The starting design is a nanobody of 116 residues, set against a RidA family protein from an unclassified Streptomyces.

Target sequence: MSDRITRINPRGLHETPGYHHITVVEAGRTAYLAGQCPLDEAGTVVGRGDHAAQAARVAANSLIALAAVGARPEDVVRSVIYVVSERTPVLSAVWKAFNASPLGPAFSTASTLLGVAQLGFTGQLVELDLTVALPA

Starting nanobody sequence: QVQLQESGGGLVQAGGSLRLSCVASGRSISTDFTVWFRQAPGKERKFVAAIYLDITSYAESVKGRFTISRDNAKNTVHLQMNSLKPEDTAVYYCHSMPNGKSVHYWGKGTQVTVSS

Structure prediction before any mutation:
């Protein structure tokens, strides 16, 4: 797996809080995960009003999806984090929560963190979009 | 240093029950993402069940029959397997992923054989 993935922070770009500016992936199987939402198995949003609780559930759901395809967090090659908030401290807290979870290695890759007005489920505050380079 | 040891496997009749245990030593796994996988001969390893904090998840093929749980006092994750079927025959592996690290821990596996 590590032979397929190269992560690069070139000189001349800013120091990052853990992600890499560039992730290069050699040919192989790729999994595109659907945006992971803070839903329980019944499809109910958990942790309403609570970004940290929703981040924890999204991390759990993402870990389950990765395990289902035999992938690890370090096999993630692209992440996009959506947070319902206009306040950068809230975005930063979600970033930190993800990095401090067992999903944390997924965020060393090329990563984007966005504040958004709404997400698709009523009461949803966090969503995570992952692209995965599957092991050979 | 850090070790996971599975136990509780064996030979059982279809319809029977087994309880697998994964005992961790060297560190606490109470906040880990812990997964039971299984691998039948000549097949890829497959997800069975996972536990993270109070969240549990199950493969569709075992839902309603298997229950994953954690005993933090004993640093142990269990898999209760009821209504066993011959299709459940496999080596069962315990896998634990700590917070924030690329280090993964695996047990050596325990054989489960379900006779028809």
């Amino acid at each position: 797996m590590s032979d397929r993935i190269t992560r690069i922070n070139p000189r001349g770009l800013h120091e990052t809080p853990g992600y890499h500016h560039i992730t290069v992936v050699e040919a192989g199987r790729t999994a595109y995960l659907a945006g992971q939402c803070p839903l329980d198995e019944a499809g109910t949003v958990v942790g309403r009003g609570d970004h940290a609780a929703q981040a924890a559930r999204v991390a759990a759901n993402s870990l389950i999806a990765l395990a289902a395809v035999g992938a690890r967090p370090e096999d993630v090659v692209r992440s996009v984090i959506y947070v319902v908030s206009e306040r950068t401290p809230v975005l930063s807290a979600v970033w930190k929560a993800f990095n401090a979870s067992p999903l944390g290695p997924a965020f060393s890759t090329a990563s984007t963190l966005l504040g958004v007005a709404q997400l698709g489920f009523t009461g949803q505050l966090v969503e995570l979009d992952l692209t995965v380079a599957l092991p050979a | 240093q850090v070790q996971l040891q599975e136990s509780g496997g064996g030979l059982v009749q279809a319809g029977g029950s087994l309880r697998l245990s994964c005992v961790a030593s060297g560190r606490s796994i109470s906040t880990d993402f812990t997964v039971w996988f299984r691998q039948a001969p000549g097949k890829e390893r497959k997800f069975v069940a996972a536990i993270y904090l109070d969240i549990t998840s199950y493969a569709e093929s075992v839902k309603g029959r298997f229950t994953i749980s954690r005993d933090n006092a004993k640093n142990t994750v269990h898999l209760q397997m009821n209504s066993l079927k011959p299709e459940d025959t496999a080596v069962y592996y315990c896998h634990s992923m700590p917070n924030g690290k690329s280090v993964h821990y695996w047990g050596k596996g325990t054989q489960v054989t379900v006779s028809s």

Residues are numbered sequentially along each chain, not by an antibody scheme. Every structure here is computed, and every verdict on binding comes from a prediction about the interface rather than a measurement.

The nanobody covers a largely helical patch of the target. Its F33, in CDR1, rests on target L63, I64 and P102, while CDR2 lies along target R57, A60 and I64. Framework residues F37 and F47 meet target A67, and framework K63 forms a salt bridge with target E41. CDR3 reaches target R72 to E74 and the loop at S101 and P102. All mutations are in the binder.

## Trial 1: Position 33

Problem. Binder F33 sits against target L63, I64 and P102. What does F33Y do?

Solution. Predicted affinity decreases sharply, and the model finds no reliable pose. Tyrosine adds only a hydroxyl, so this nonpolar site probably lacks either room or a hydrogen-bond partner for it. The starting design stays.

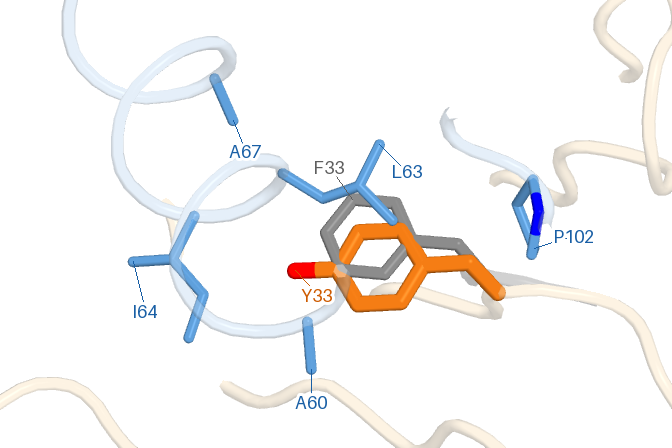
F33Y beside target L63, I64 and P102, with the old side chain gray, the new one orange and target residues blue. The close-ups each come from a single predicted structure, whose polar contacts are dashed; a bond that most other predictions lack is treated as absent in the text.

## Trial 2: Positions 31 and 57

Problem. Binder T31 grazes target P102, and S57 lies against target I64. How does T31D+S57R fare?

Solution. The pair brings a large decrease in predicted affinity and is discarded. D31 still only grazes target P102. Binder R57 contacts target E41 and I64 and hydrogen-bonds to N61 and the L39 backbone. Burying a long, charged side chain may cost more than these bonds repay, though D31 could also contribute.

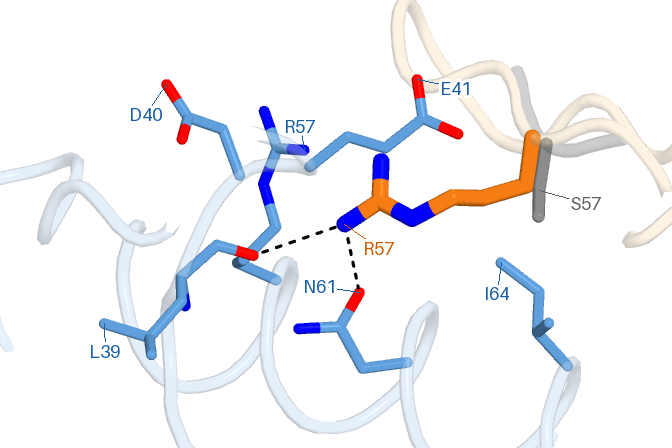
S57R with target L39, E41, N61 and I64.

## Trial 3: Position 104

Problem. Binder H104 lies against target R72 and E74 and hydrogen-bonds to E74. What follows from H104K?

Solution. Predicted affinity decreases, so histidine stays. K104 forms a salt bridge with target E74, and binder G100 gains a backbone hydrogen bond with target A100, but the packing on R72 and E74 disappears. An exposed salt bridge seems a poor trade for the histidine's fit.

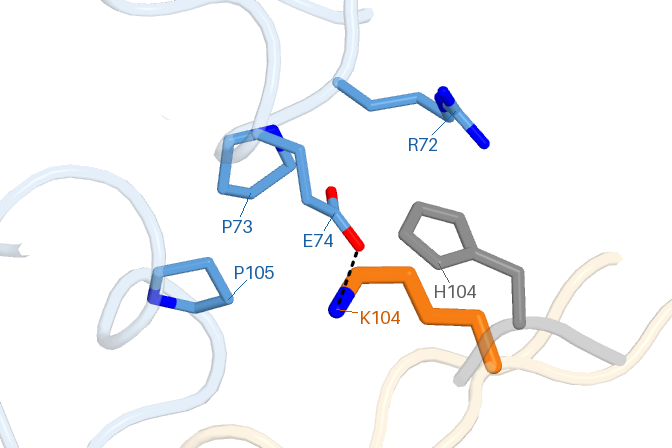
H104K beside target R72, P73 and E74.

## Trial 4: Positions 33 and 99

Problem. Binder F33 touches target L63, I64 and P102, and binder N99 touches target S101 and P102. What is the effect of F33L+N99M?

Solution. Predicted affinity decreases steeply, with no dependable pose, and neither mutation is kept. Leucine is hydrophobic but may not fill the space of a flat ring. The effect of M99 cannot be separated out.

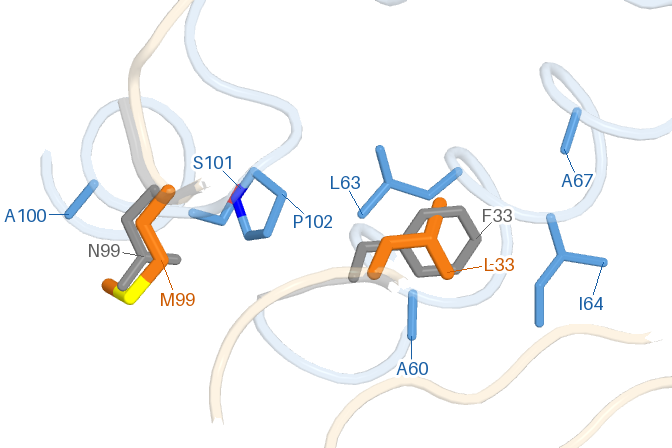
F33L+N99M with target L63, I64, S101 and P102.

## Trial 5: Positions 52, 55 and 56

Problem. Binder Y52 contacts target A60 and P102, I55 contacts target R57 and A60, and T56 has no consistent partner. What happens with Y52W+I55M+T56L?

Solution. Predicted affinity increases, making this the best design so far. W52 keeps the tyrosine's contacts and adds target A56, A59 and S101. M55 adds target A56, and L56 brushes target E41. Alanines leave a shallow nonpolar surface that plausibly suits a broad indole ring, but the gain belongs to the mutations as a set.

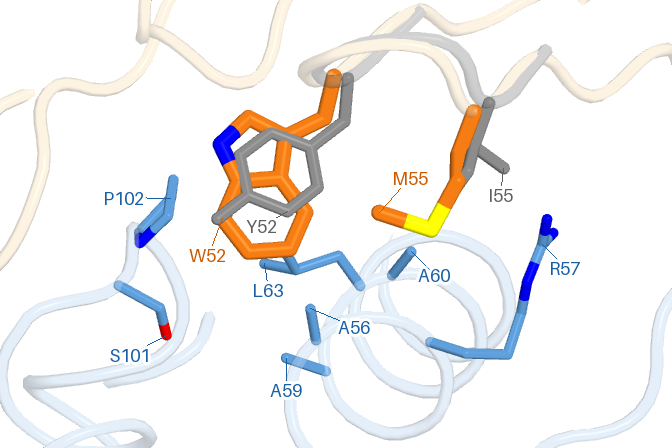
Y52W+I55M against target A56, R57, A59, A60, S101 and P102.

## Trial 6: Positions 33, 52 and 102

Problem. Binder F33 rests on target L63, I64 and P102. W52 spans target A56, A59, A60, S101 and P102, and binder S102 meets target P105. How does F33E+W52F+S102G compare?

Solution. A large decrease in predicted affinity rules it out, and no pose is trustworthy. Placing a charge among nonpolar residues at 33 is a likely cause. The smaller ring at 52 and a more flexible CDR3 may add to it.

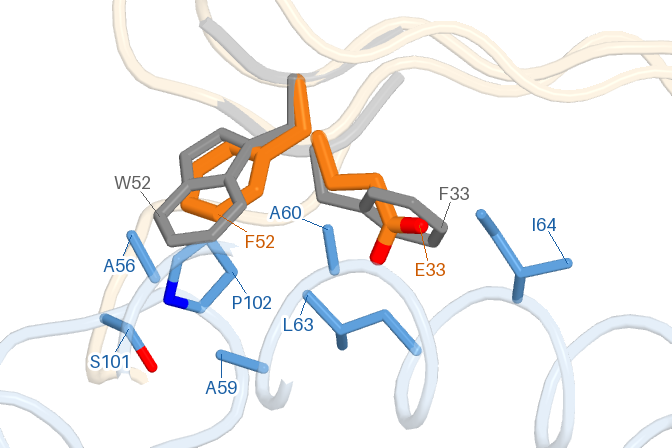
W52F+F33E, overlaid on the earlier design's pose, with target A56, A60, L63, I64 and P102.

## Trial 7: Positions 33, 98 and 102

Problem. Binder F33 covers target L63, I64 and P102, P98 skims target P102, and binder S102 touches target P105. What does F33M+P98L+S102T do?

Solution. Predicted affinity decreases greatly, the model cannot place the nanobody with confidence, and the set is dropped. Flexible methionine may be a poor substitute for a rigid ring, and losing P98 could reshape CDR3.

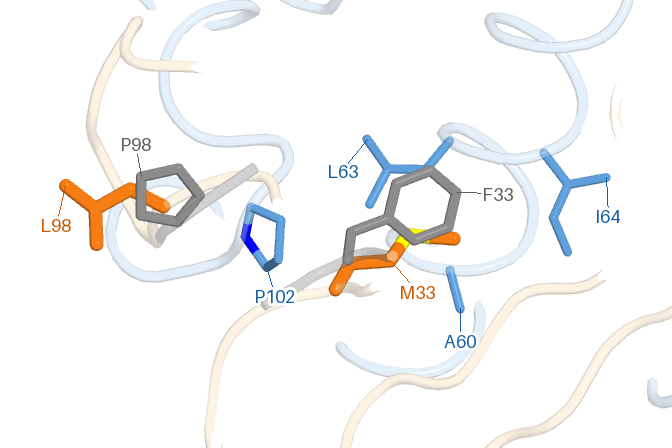
F33M+P98L near target A60, L63, I64 and P102.

## Trial 8: Positions 52 and 57

Problem. Binder W52 bridges the target's helix at A56 to A60 and its loop at S101 and P102, while S57 touches target I64. What comes of W52S+S57G?

Solution. The result is a steep decrease in predicted affinity, without a credible pose, so neither is adopted. Serine could cover little of the surface under the tryptophan, although this pair alone cannot show which mutation is responsible.

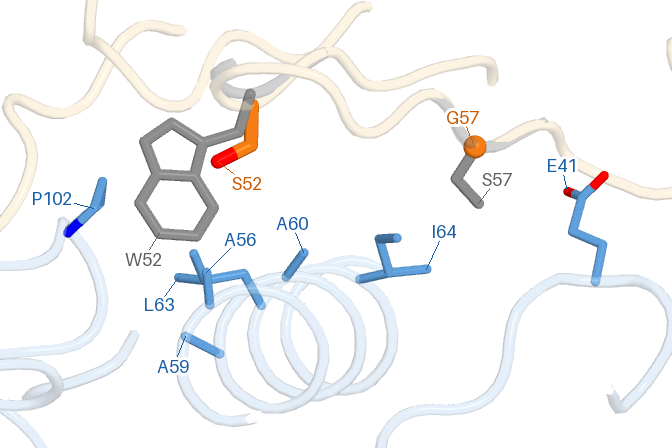
W52S+S57G, superimposed on the earlier design's pose, with target A56, A59, A60, I64 and P102.

## Trial 9: Position 101

Problem. Binder K101 makes only glancing contact with target P105. How does the design respond to K101E?

Solution. Predicted affinity decreases, and lysine is retained. E101 touches target P105 just as lightly, but binder H104 no longer packs against target E74. The new negative charge may be unfavorable near that glutamate, or may shift CDR3.

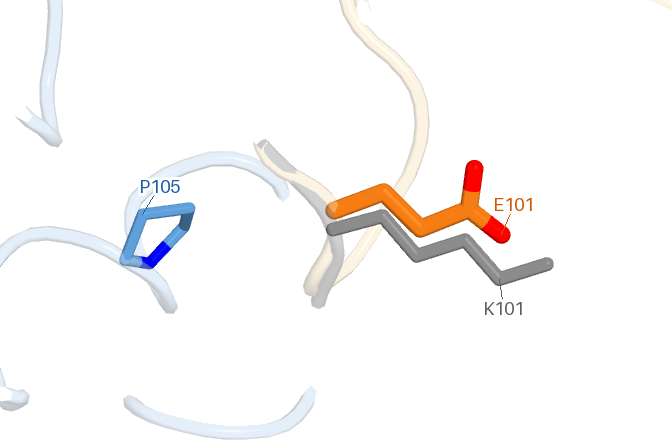
K101E beside target P105.

## Trial 10: Positions 55 and 102

Problem. Binder M55 contacts target A56, R57 and A60, and binder S102 contacts target P105. What does M55I+S102P yield?

Solution. Predicted affinity increases, and this becomes the best design so far. The restored I55 keeps target R57 and A60 but gives up A56. Binder P102 lies against target E74 as well as P105. Proline may both add packing and stiffen CDR3, though its effect is not isolated. Evidently the design can do without methionine at 55.

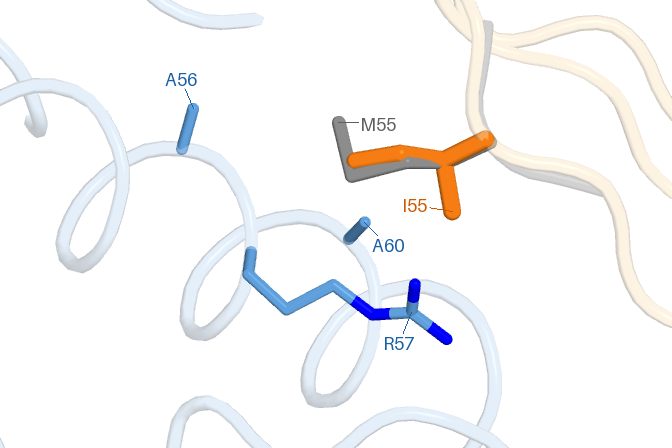
M55I with target A56, R57 and A60.

## Trial 11: Positions 31 and 100

Problem. Binder T31 brushes target P102, and G100 makes a backbone-to-backbone hydrogen bond with target S101. What is the result of T31W+G100E?

Solution. Predicted affinity is essentially unchanged, and the pair is not carried forward. W31 remains on the fringe, skimming target P102. E100 adds contact with target A100 and preserves the hydrogen bond, which uses no side-chain atoms. Both positions seem to have room to spare, unless opposing effects cancel.

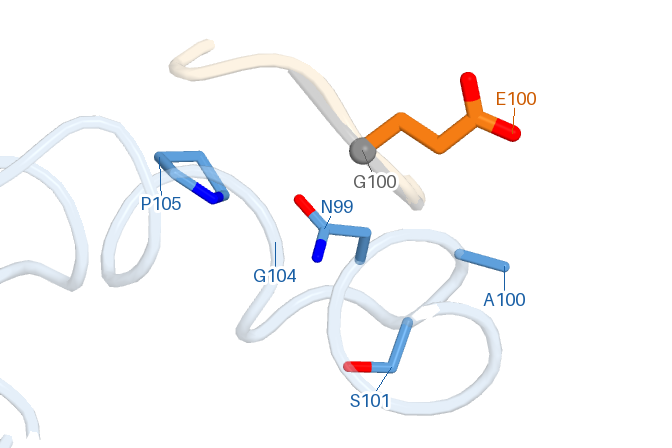
G100E beside target A100, S101 and P105.

## Trial 12: Positions 33, 52 and 97

Problem. Binder F33 meets target L63, I64 and P102, W52 meets the neighboring alanines and the S101 loop, and M97 meets target P73. How does F33V+W52I+M97N perform?

Solution. Predicted affinity decreases heavily, no convincing pose emerges, and the set is rejected. Smaller branched side chains probably leave gaps where the aromatic rings lay, while asparagine removes a nonpolar partner for target P73.

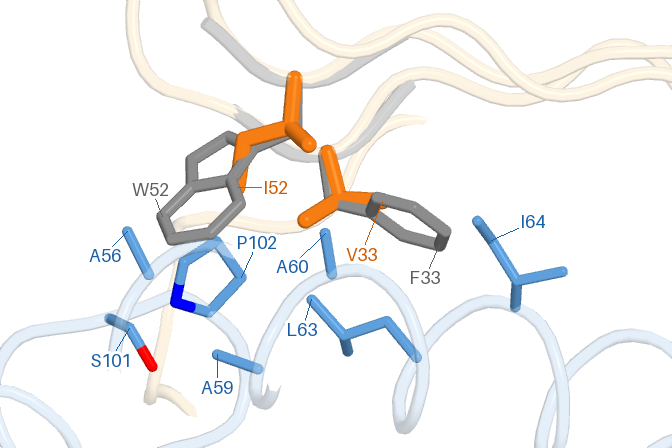
W52I+F33V, laid over the earlier design's pose, with target A56, A60, L63, I64 and P102.

## Trial 13: Position 57

Problem. Binder S57 rests against target I64. What does S57G do by itself?

Solution. Predicted affinity increases, giving a new best design so far. G57 hardly touches target I64, but binder F33 gains contact with target A67, and F47 with A68. Removing the side chain appears to let the nanobody settle closer to the helix. This also points to W52S as the main cause of the loss in trial 8, although the background differs a little.

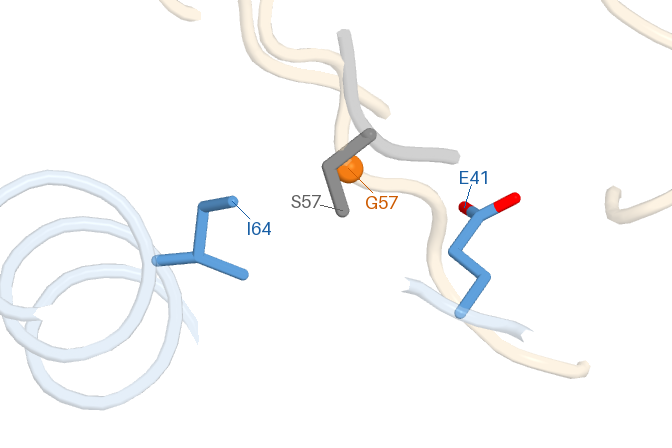
S57G near target E41 and I64.

## Trial 14: Positions 56, 57 and 97

Problem. Binder L56 and G57 both skim target I64, and M97 sits on target P73. What follows from L56H+G57N+M97I?

Solution. Predicted affinity decreases by a wide margin, so the mutations are set aside. H56 grazes target E41 and R57, N57 contacts target E41 and I64, and I97 trades target P73 for P102. Both N57 and the backbone of binder Y58 hydrogen-bond to target E41.

Binder F37 picks up target A67, but F33 loses it, and F47 loses A67 and A68. A side chain at 57 may push the nanobody off the helix, consistent with trials 2 and 13, though the other mutations could share the blame.

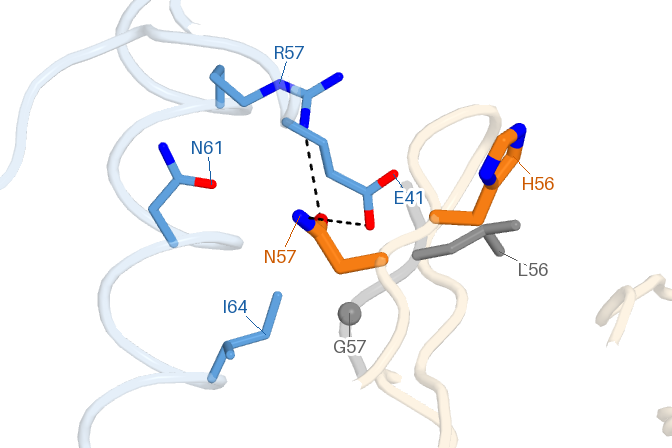
G57N+L56H with target E41, R57, N61 and I64.

## Trial 15: Positions 52 and 98

Problem. Binder W52 covers target A56, A59, A60, S101 and P102, and P98 lightly touches target P102. What happens with W52T+P98L?

Solution. There is a large decrease in predicted affinity, and the pair is not kept. T52 reaches only target A60, and L98 has no lasting contact. The lost coverage at 52 is a likely reason, perhaps compounded by a looser CDR3.

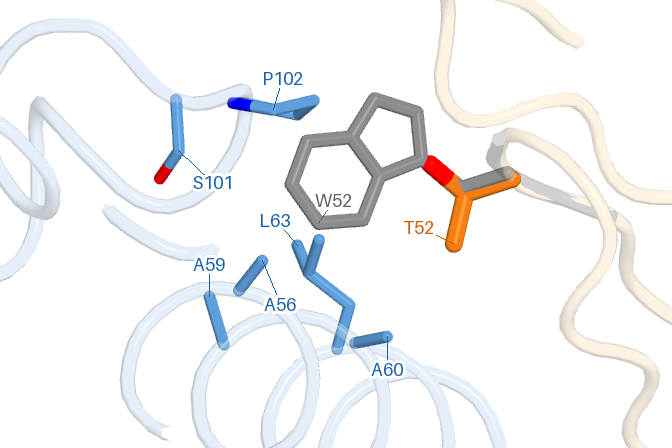
W52T against target A56, A59, A60, S101 and P102.

## Trial 16: Positions 52 and 104

Problem. Binder W52 links the target's alanine patch to S101 and P102, while H104 contacts target R72 and hydrogen-bonds to E74. How does W52V+H104K fare?

Solution. Predicted affinity decreases sharply and the pose becomes uncertain, so both are dropped. H104K alone caused a more moderate loss in trial 3. The further damage suggests that valine, though hydrophobic, is too small for position 52.

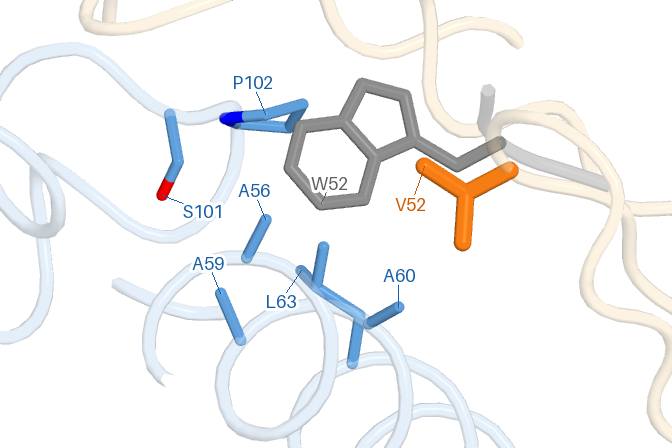
W52V with target A56, A59, A60, S101 and P102.

## Trial 17: Positions 35 and 104

Problem. Binder V35 has no regular contact with the target, and H104 lies on target R72 and E74, hydrogen-bonding to the latter. What does V35I+H104Y do?

Solution. A large decrease in predicted affinity leaves the best design so far in place. Y104 reproduces the histidine's contacts, and I35 brushes target A67. However, binder F33 loses target A67, and binder P102 loses target E74. Extra bulk at either position may disturb its neighbors, but the contacts do not reveal which mutation matters.

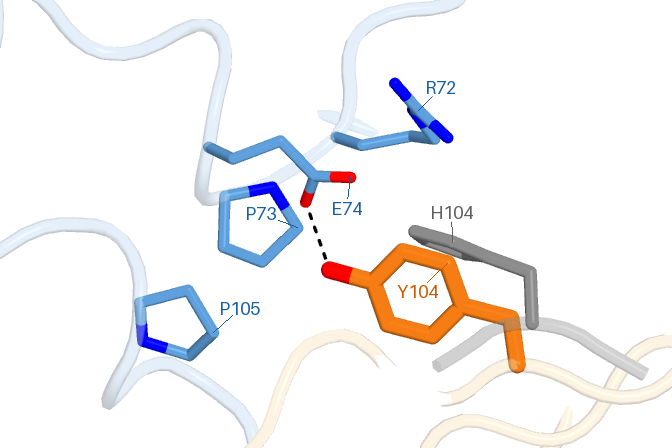
H104Y beside target R72, P73 and E74.

## What the target wants

The best design overall comes from trial 13 and carries Y52W+T56L+S57G+S102P relative to the start. Its predicted affinity is much higher, and its interface is modelled with confidence.

Final nanobody sequence: QVQLQESGGGLVQAGGSLRLSCVASGRSISTDFTVWFRQAPGKERKFVAAIWLDILGYAESVKGRFTISRDNAKNTVHLQMNSLKPEDTAVYYCHSMPNGKPVHYWGKGTQVTVSS

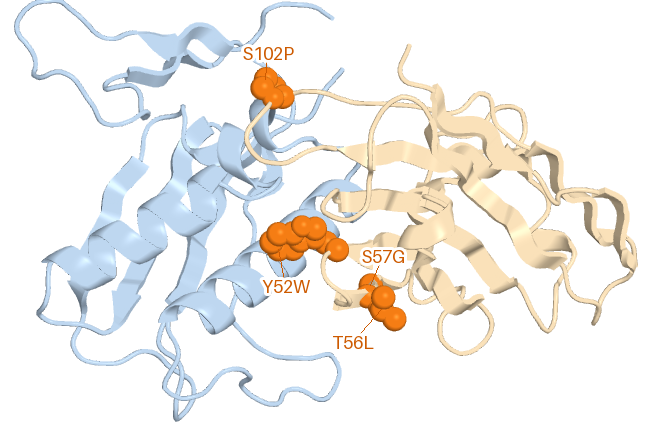
The whole final complex, with the target pale blue, the binder pale orange and side chains that differ from the start as orange spheres.

The predictions favor broad, nonpolar rings against the target's helix. That means phenylalanine at binder 33, on target L63, I64, A67 and P102, and tryptophan at 52, across target A56, A59, A60, S101 and P102. Binder I55 and F47 extend this packing toward target R57 and A68, respectively. Glycine is favored at 57, apparently because it lets the surfaces approach closely.

In CDR3, the preferred design has methionine at 97 on target P73, proline at 102 on target E74 and P105, and histidine at 104 on target R72 and E74. Binder N99 lies along target A100 to P102, and the backbone at binder 100 hydrogen-bonds to target S101. Positions 31 and 100 appear to tolerate some larger side chains.

The predictions argue against replacing F33, even with tyrosine, and against small residues at 52 or long polar ones at 57, though most of these were tested in combinations. They also disfavor glutamate at 101 and lysine at 104. On this target, they reward close packing more reliably than added hydrogen bonds or salt bridges.